# Nanobody variants against Leptospirillum UPF0235 protein Y981_03745

The target is UPF0235 protein Y981_03745 from Leptospirillum: MSKPSEPFSSEGRVRIRVRPGKKKDVLLLSGEEFSADLSAPAREGAANDRLLRNLSYWLAWPVSNIRIEKGESSRLKTIAIRGMTGEEVRKRLLACVQDSSNKD

The starting nanobody, numbered sequentially along its chain: QVQLQESGGGLVQAGGSLRLSCTTSGFTFSLKAASWFRQAPGEEREFVGAIVWSIGGTDYADSVKGRFTISRDNAKNTFYLQMNSLKTEDTAVYYCAKSSYVPLDPREEDADYWGQGTQVTVSS

The two are predicted to dock like this:
Amino acid sequence: MSKPSEPFSSEGRVRIRVRPGKKKDVLLLSGEEFSADLSAPAREGAANDRLLRNLSYWLAWPVSNIRIEKGESSRLKTIAIRGMTGEEVRKRLLACVQDSSNKD
Amino acid sequence: QVQLQESGGGLVQAGGSLRLSCTTSGFTFSLKAASWFRQAPGEEREFVGAIVWSIGGTDYADSVKGRFTISRDNAKNTFYLQMNSLKTEDTAVYYCAKSSYVPLDPREEDADYWGQGTQVTVSS
Repeated sequence: MSKPSEPFSSEGRVRIRVRPGKKKDVLLLSGEEFSADLSAPAREGAANDRLLRNLSYWLAWPVSNIRIEKGESSRLKTIAIRGMTGEEVRKRLLACVQDSSNKD
Repeated sequence: QVQLQESGGGLVQAGGSLRLSCTTSGFTFSLKAASWFRQAPGEEREFVGAIVWSIGGTDYADSVKGRFTISRDNAKNTFYLQMNSLKTEDTAVYYCAKSSYVPLDPREEDADYWGQGTQVTVSS
């Protein structure tokens, strides 16, 4: 997949499928799609808050620079990260992905 | 086999500082997060803080925010807990841990490997 042109303000973007109501916060990757299992109730505000806290942790980035740009009420969300390129966002998230086959 | 060993525990006066180290050996490439827990007598083991190994993002329990700092040294396979402004309530056995995934506010069952513990005693 070719990298989109960076906006002038250096905002990276990533799409994440959110799966609330899980026991653990886990970042997963299947093909090109990131998924986030969240230990938060399915209610929109609780899951969204937990997602932003996890992204701040996974990206080592201030939560105030991370927002849901699209899909606030949807499980498939577009996240904008102010001050970080899309390439760097993807690199950092890949470092936090748990292998879906989980080693024994 | 992955092995973790804490060091640096001891006796310190309230208001003082102490630095714990956790040295890791064995195959660790799949272990994404490193964390500290503590257990006081008669209490459950509680989360203190964690760091994402490759990125450096940190998460802390509310009771230690602003006083404790986690760092790591990839070259030495070691991570640290710098404890400042210590209180008598911080008295506990401190355990280091590593896990294959990166949860917020991790619980005891989220860790895959544990150290044997090091005693920290804060006197008034």

The structures and binding effects here are all model predictions, and experiments might show something different.

## The binder's CDR3 and the target's arginines

Round 1 makes two replacements in the binder, Phe29Ile/Leu104Tyr. Phe29 in CDR1 has no lasting contact with the target. Leu104 in CDR3 lies against the target's Arg50, Arg53, Asn54 and Tyr57, with backbone hydrogen bonds to its Asp25 and Arg50. Predicted affinity falls sharply, and the model finds no reliable bound pose. A rigid tyrosine ring may not fit where leucine meets this helix, although the two replacements are not tested separately.

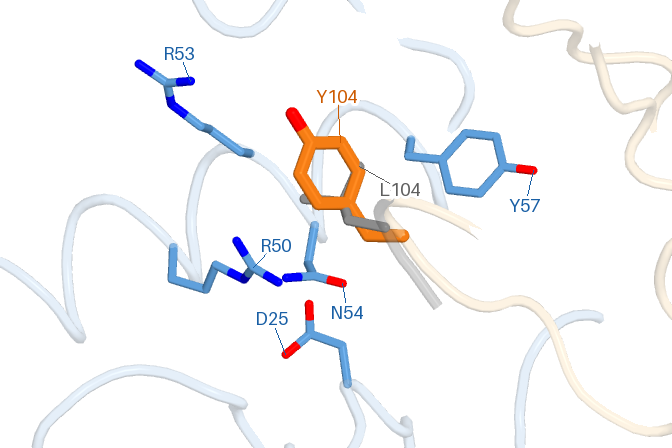
Leu104Tyr beside target Asp25, Arg50, Arg53, Asn54 and Tyr57, with the old side chain gray, the new one orange and target residues blue. Throughout, dashed lines are the polar contacts of just the one model drawn; the text follows the consensus of the predictions, so the two can differ.

Round 2 tries Thr58Phe/Leu104Ile on the starting design. The binder's Thr58 in CDR2 only grazes target Tyr57, which Leu104 also contacts. The predicted effect is strongly negative, and the binding geometry is uncertain. Isoleucine branches closer to the backbone than leucine and could pack poorly despite its equal size, but the bulky phenylalanine could also be responsible.

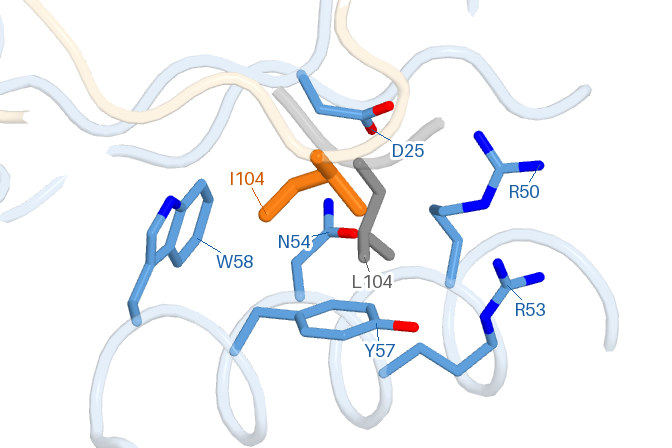
Leu104Ile with target Arg50, Arg53, Asn54, Tyr57 and Trp58.

In round 3, Asp105Ile replaces the CDR3 aspartate that forms salt bridges with target Arg50 and Arg53. By the model, this variant is far less likely to bind. No convincing complex emerges, probably because a hydrocarbon side chain offers the two arginines neither an opposite charge nor hydrogen bond acceptors.

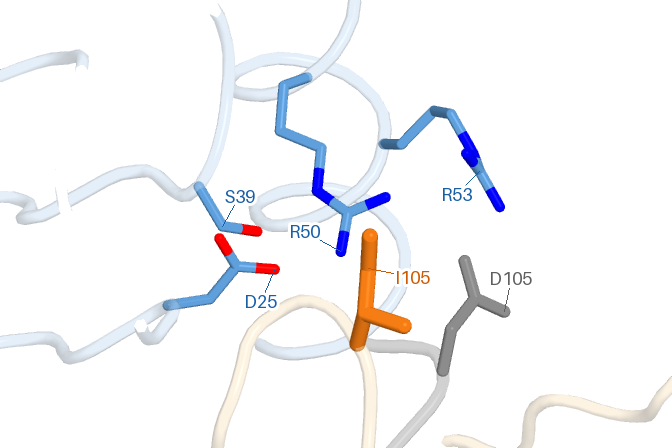
Asp105Ile, laid onto the earlier design's pose, near target Arg50 and Arg53.

Round 4, Ser54Arg/Asp105Gly, changes the same aspartate along with a CDR2 serine that brushes target Ala95. The pair is expected to hurt badly and leaves the pose unresolved. Losing the salt bridges would explain this as it does round 3, though the large new arginine may add trouble of its own.

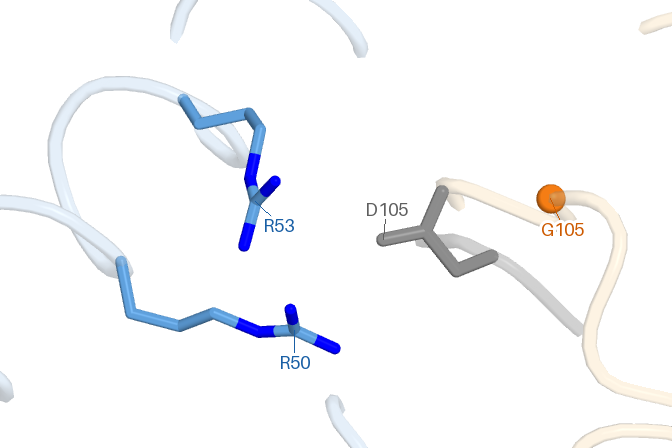
Asp105Gly opposite target Arg50 and Arg53.

## CDR1 and the middle of CDR3

Round 5 tests Phe29Ser alone, at the binder position with no steady partner on the target. Predicted affinity is essentially unchanged, so the starting design remains the incumbent, the best design so far. Serine makes no lasting contact either. The ring appears dispensable, which points suspicion in round 1 toward Leu104Tyr without proving the case.

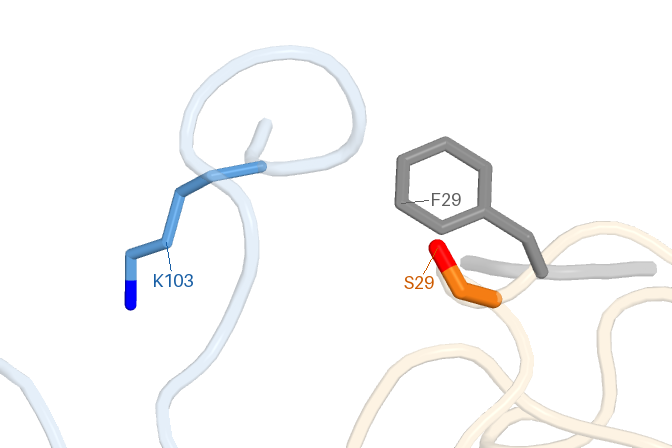
Phe29Ser shown with target Lys103.

Round 6 is Val102Leu. This CDR3 valine rests against target Tyr57, Trp58 and Cys96 and has a backbone hydrogen bond to Trp58. Predicted affinity rises, and the variant becomes the incumbent.

Of those contacts, leucine keeps only the packing against target Cys96. Elsewhere, binder Lys32 gains a hydrogen bond to the backbone of target Ala95, while binder Tyr101 loses one to target Lys24. The longer side chain may seat the loops a little differently, but the contacts alone do not explain the gain.

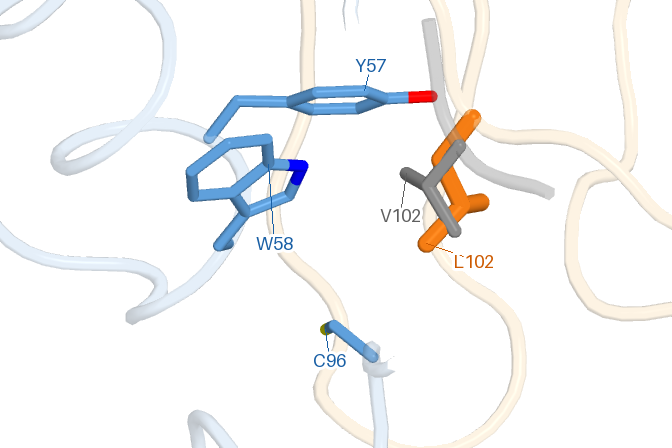
Val102Leu among target Tyr57, Trp58 and Cys96.

## CDR2 and CDR3 around target Tyr57

Round 7 adds Gly56Ala/Pro103Leu to the new incumbent. Gly56 in CDR2 lightly touches target Ala60, and Pro103 in CDR3 skims target Asp25 and Tyr57. The predicted effect is large and negative, with no dependable pose. Glycine permits unusual backbone angles and proline restricts them, so either replacement could reshape a loop.

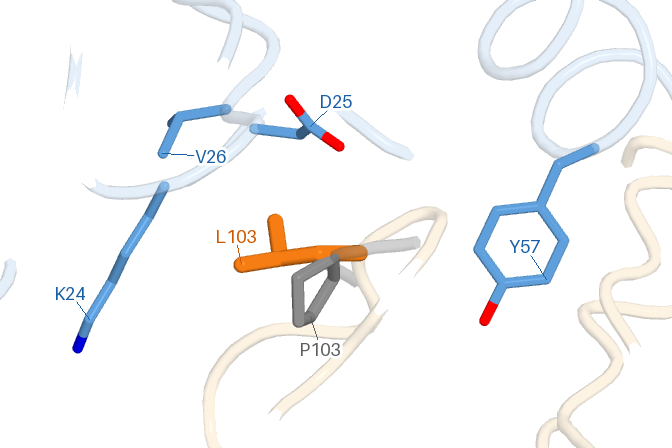
Pro103Leu, superimposed on the earlier design's pose, with target Lys24, Asp25, Val26 and Tyr57.

Round 8 changes only that lightly contacting proline, with Pro103Trp. Predicted affinity drops steeply, and the model cannot place the binder with confidence. Proline may hold the neighboring binder leucines, 102 and 104, in position, or there may be too little room for a larger residue. Both readings also fit round 7.

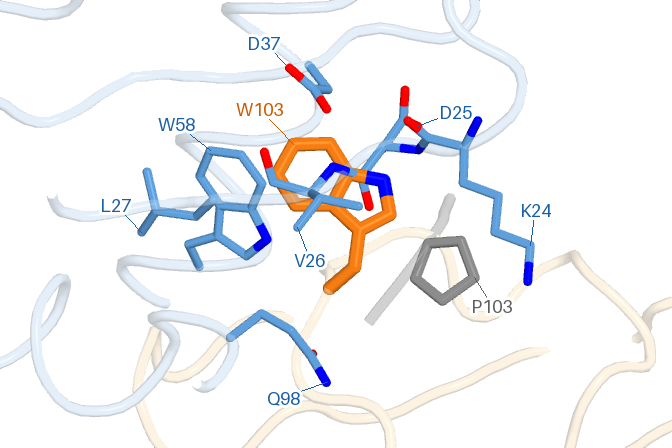
Pro103Trp, laid onto the earlier design's pose, near target Asp25, Val26, Leu27 and Trp58.

Both replacements in round 9, Ser54Gly/Asp59Thr, lie in CDR2. Ser54 has its marginal contact with target Ala95, while Asp59 leans on target Tyr57. The model rates this variant much less likely to bind and gives it no clear pose. Threonine removes a negative charge near the target's arginine-bearing helix, and glycine may loosen the loop. Either could account for the loss.

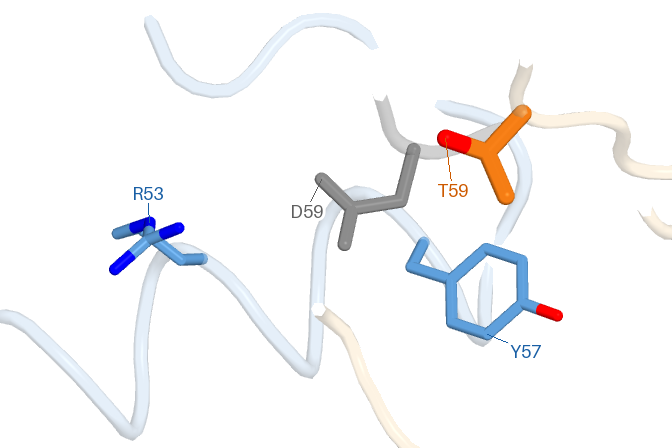
Asp59Thr next to target Arg53 and Tyr57.

## Binder position 101 and the CDR2 loop

Round 10 combines Tyr101Asp/Asp105Tyr in CDR3. In the incumbent, Tyr101 lies along target Lys24 and Val26 and hydrogen bonds to the backbone of target Asp25, while Asp105 still pairs with both arginines. The swap is expected to hurt greatly, and no trustworthy complex results. Removing Asp105 is a plausible cause once again, and an aspartate elsewhere in the loop apparently cannot stand in for it.

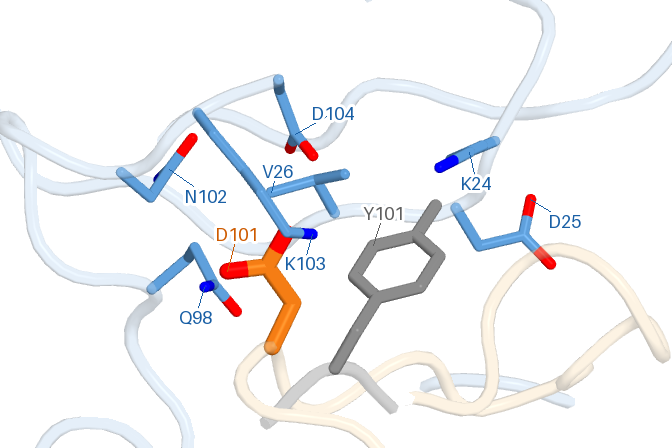
Tyr101Asp, overlaid on the earlier design's pose, with target Lys24, Asp25, Val26 and Gln98.

In round 11, Gly57Ser/Tyr101Gln changes the same tyrosine and a CDR2 glycine in faint contact with target Tyr57 and Ala60. Predicted affinity falls a long way. With the pose uncertain, the cause could be a side chain where only glycine fits, a poor match for flexible glutamine, or both.

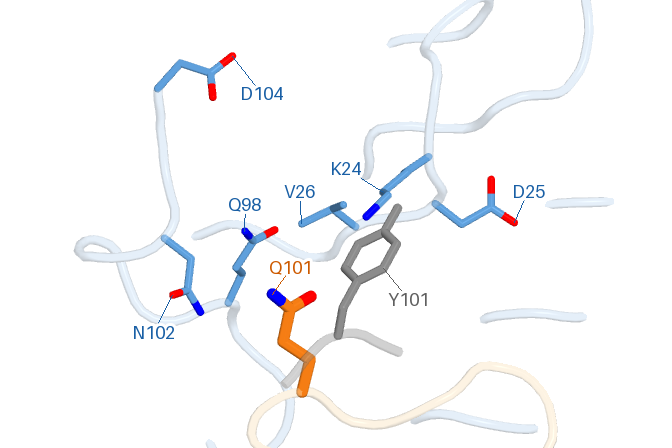
Tyr101Gln beside target Lys24, Asp25, Val26 and Gln98.

Round 12 makes the single replacement Gly57Val, at that glycine bordering target Tyr57 and Ala60. Its predicted effect is severely negative, and the model settles on no reliable arrangement. The position probably needs glycine's small size or backbone freedom, which could explain round 11 as well.

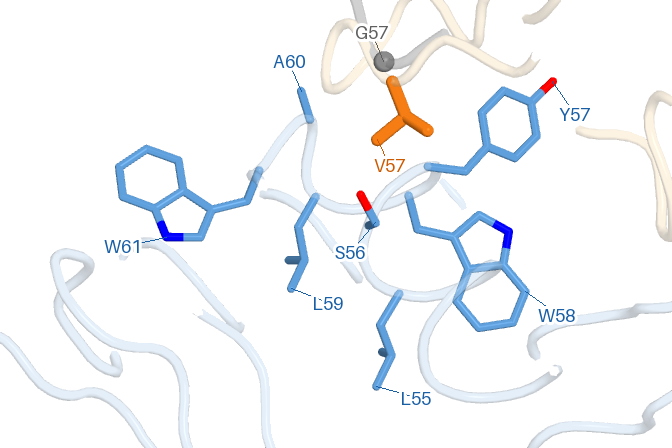
Gly57Val, laid onto the earlier design's pose, near target Ser56, Tyr57, Ala60 and Trp61.

Round 13 tries Ser54Ala/Tyr101Val, replacing the serine near target Ala95 and the tyrosine that lies along target Lys24 to Val26. By the model, the variant is more likely to bind, and both replacements join Leu102 in the incumbent.

Ala54 still just brushes target Ala95, and Val101 has only a glancing contact with target Gln98. The tyrosine's contacts therefore seem unnecessary, but no new contact accounts for the gain. A more favorable loop shape is possible, and neither replacement can take the credit alone.

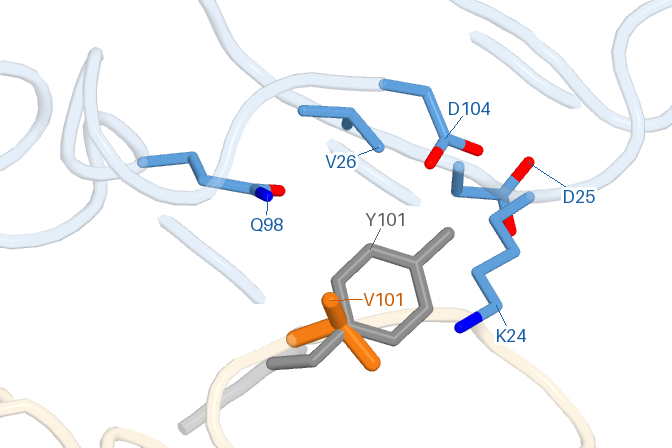
Tyr101Val with target Lys24, Asp25, Val26 and Gln98.

## The target surface around Trp58, Ala95 and Cys96

Round 14 introduces Gly56Tyr/Leu102Asn. The binder's Gly56 sits at the edge of target Ala60, and its Leu102 now nestles against target Trp58 and Cys96. Predicted affinity falls heavily, and no pose is convincing. Polar asparagine is probably a poor partner for this hydrophobic patch, while tyrosine in place of glycine could crowd or distort CDR2.

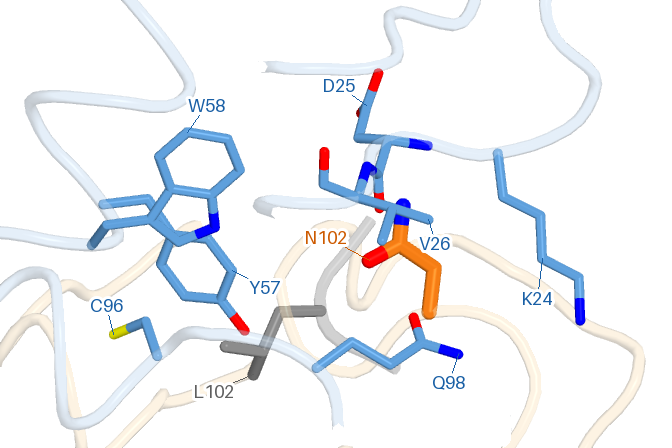
Leu102Asn, superimposed on the earlier design's pose, with target Tyr57, Trp58 and Cys96.

Round 15 tests Lys32Tyr in CDR1, where the lysine hydrogen bonds to the backbone of target Ala95 and Val97. This replacement is expected to hurt a great deal and leaves the bound geometry in doubt. Lysine's flexible chain and positive tip suit the exposed carbonyls at the end of a helix, an arrangement that rigid, neutral tyrosine probably cannot reproduce.

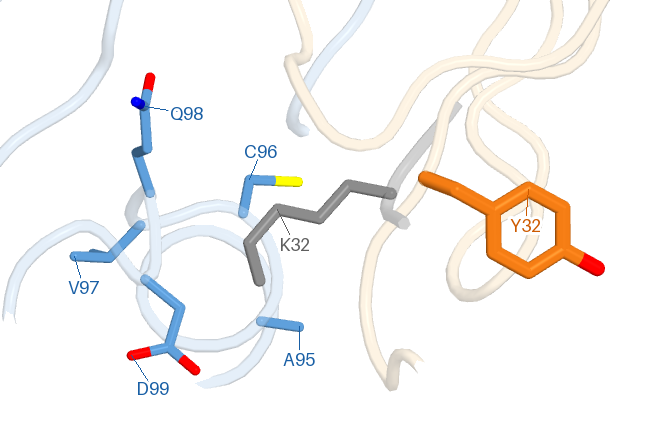
Lys32Tyr near target Ala95, Cys96, Val97 and Gln98.

Round 16 makes Ile55Thr/Val101Thr. Ile55 in CDR2 sits against target Leu59, Arg92 and Ala95, while Val101 grazes target Gln98. The predicted effect is positive, and both replacements are kept.

Thr55 stays against target Arg92 and forms a hydrogen bond to the backbone of target Trp58, while Thr101 keeps the faint contact with target Gln98. Trading some hydrophobic packing for a well-placed hydroxyl at 55 is an appealing explanation, but the two replacements are only seen together.

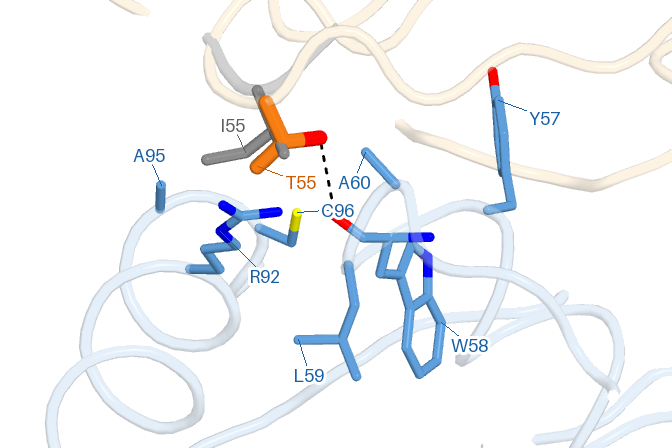
Ile55Thr among target Trp58, Leu59, Arg92 and Ala95.

## The whole interface

The best design overall carries Ser54Ala/Ile55Thr/Tyr101Thr/Val102Leu. Its predicted affinity is far above that of the start, and its interface is modelled with confidence.

Its sequence is: QVQLQESGGGLVQAGGSLRLSCTTSGFTFSLKAASWFRQAPGEEREFVGAIVWATGGTDYADSVKGRFTISRDNAKNTFYLQMNSLKTEDTAVYYCAKSSTLPLDPREEDADYWGQGTQVTVSS

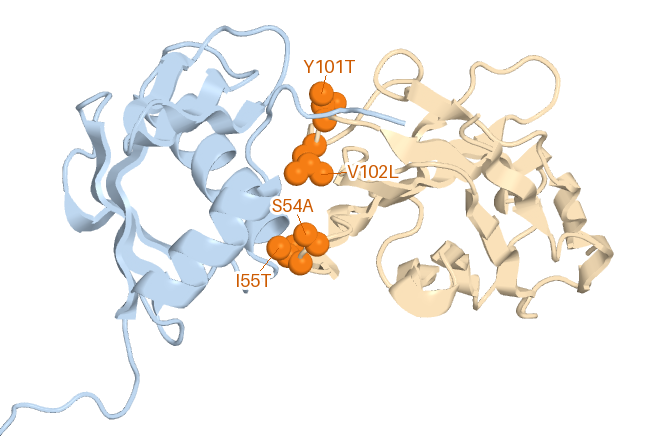
The final complex, with the target pale blue, the binder pale orange and side chains that differ from the start as orange spheres.

The predictions favor a binder that meets the target's Arg50 to Trp58 helix with both negative charge and hydrophobic packing. Binder Asp105 pairs with target Arg50 and Arg53, and in the final model binder Asp59 also forms a salt bridge with that Arg53. Leucine at binder position 104 lies along the helix, joining binder Val52 and Asp59 around target Tyr57. At binder position 102, leucine is preferred to valine against target Trp58 and Cys96.

Around this core, the model favors hydrogen bond donors that reach the target's backbone: Lys32 to target Ala95, and Thr55 to target Trp58. The final complex also pairs binder Asp110 with target Lys24 and binder Tyr113 with target Asp104, though neither position is varied. Modest side chains appear to suffice at binder positions 54 and 101, and position 29 needs no aromatic ring.

The predictions argue most directly against removing the binder's charge at 105, putting an aromatic ring in place of its Lys32, or adding bulk at its Gly57 or Pro103. Replacing binder Leu104, Asp59 or Gly56, or making position 102 polar, also looks risky, on evidence from paired replacements only. The loop glycines and proline hardly touch the target, yet every variant that replaces one is predicted to bind far less well.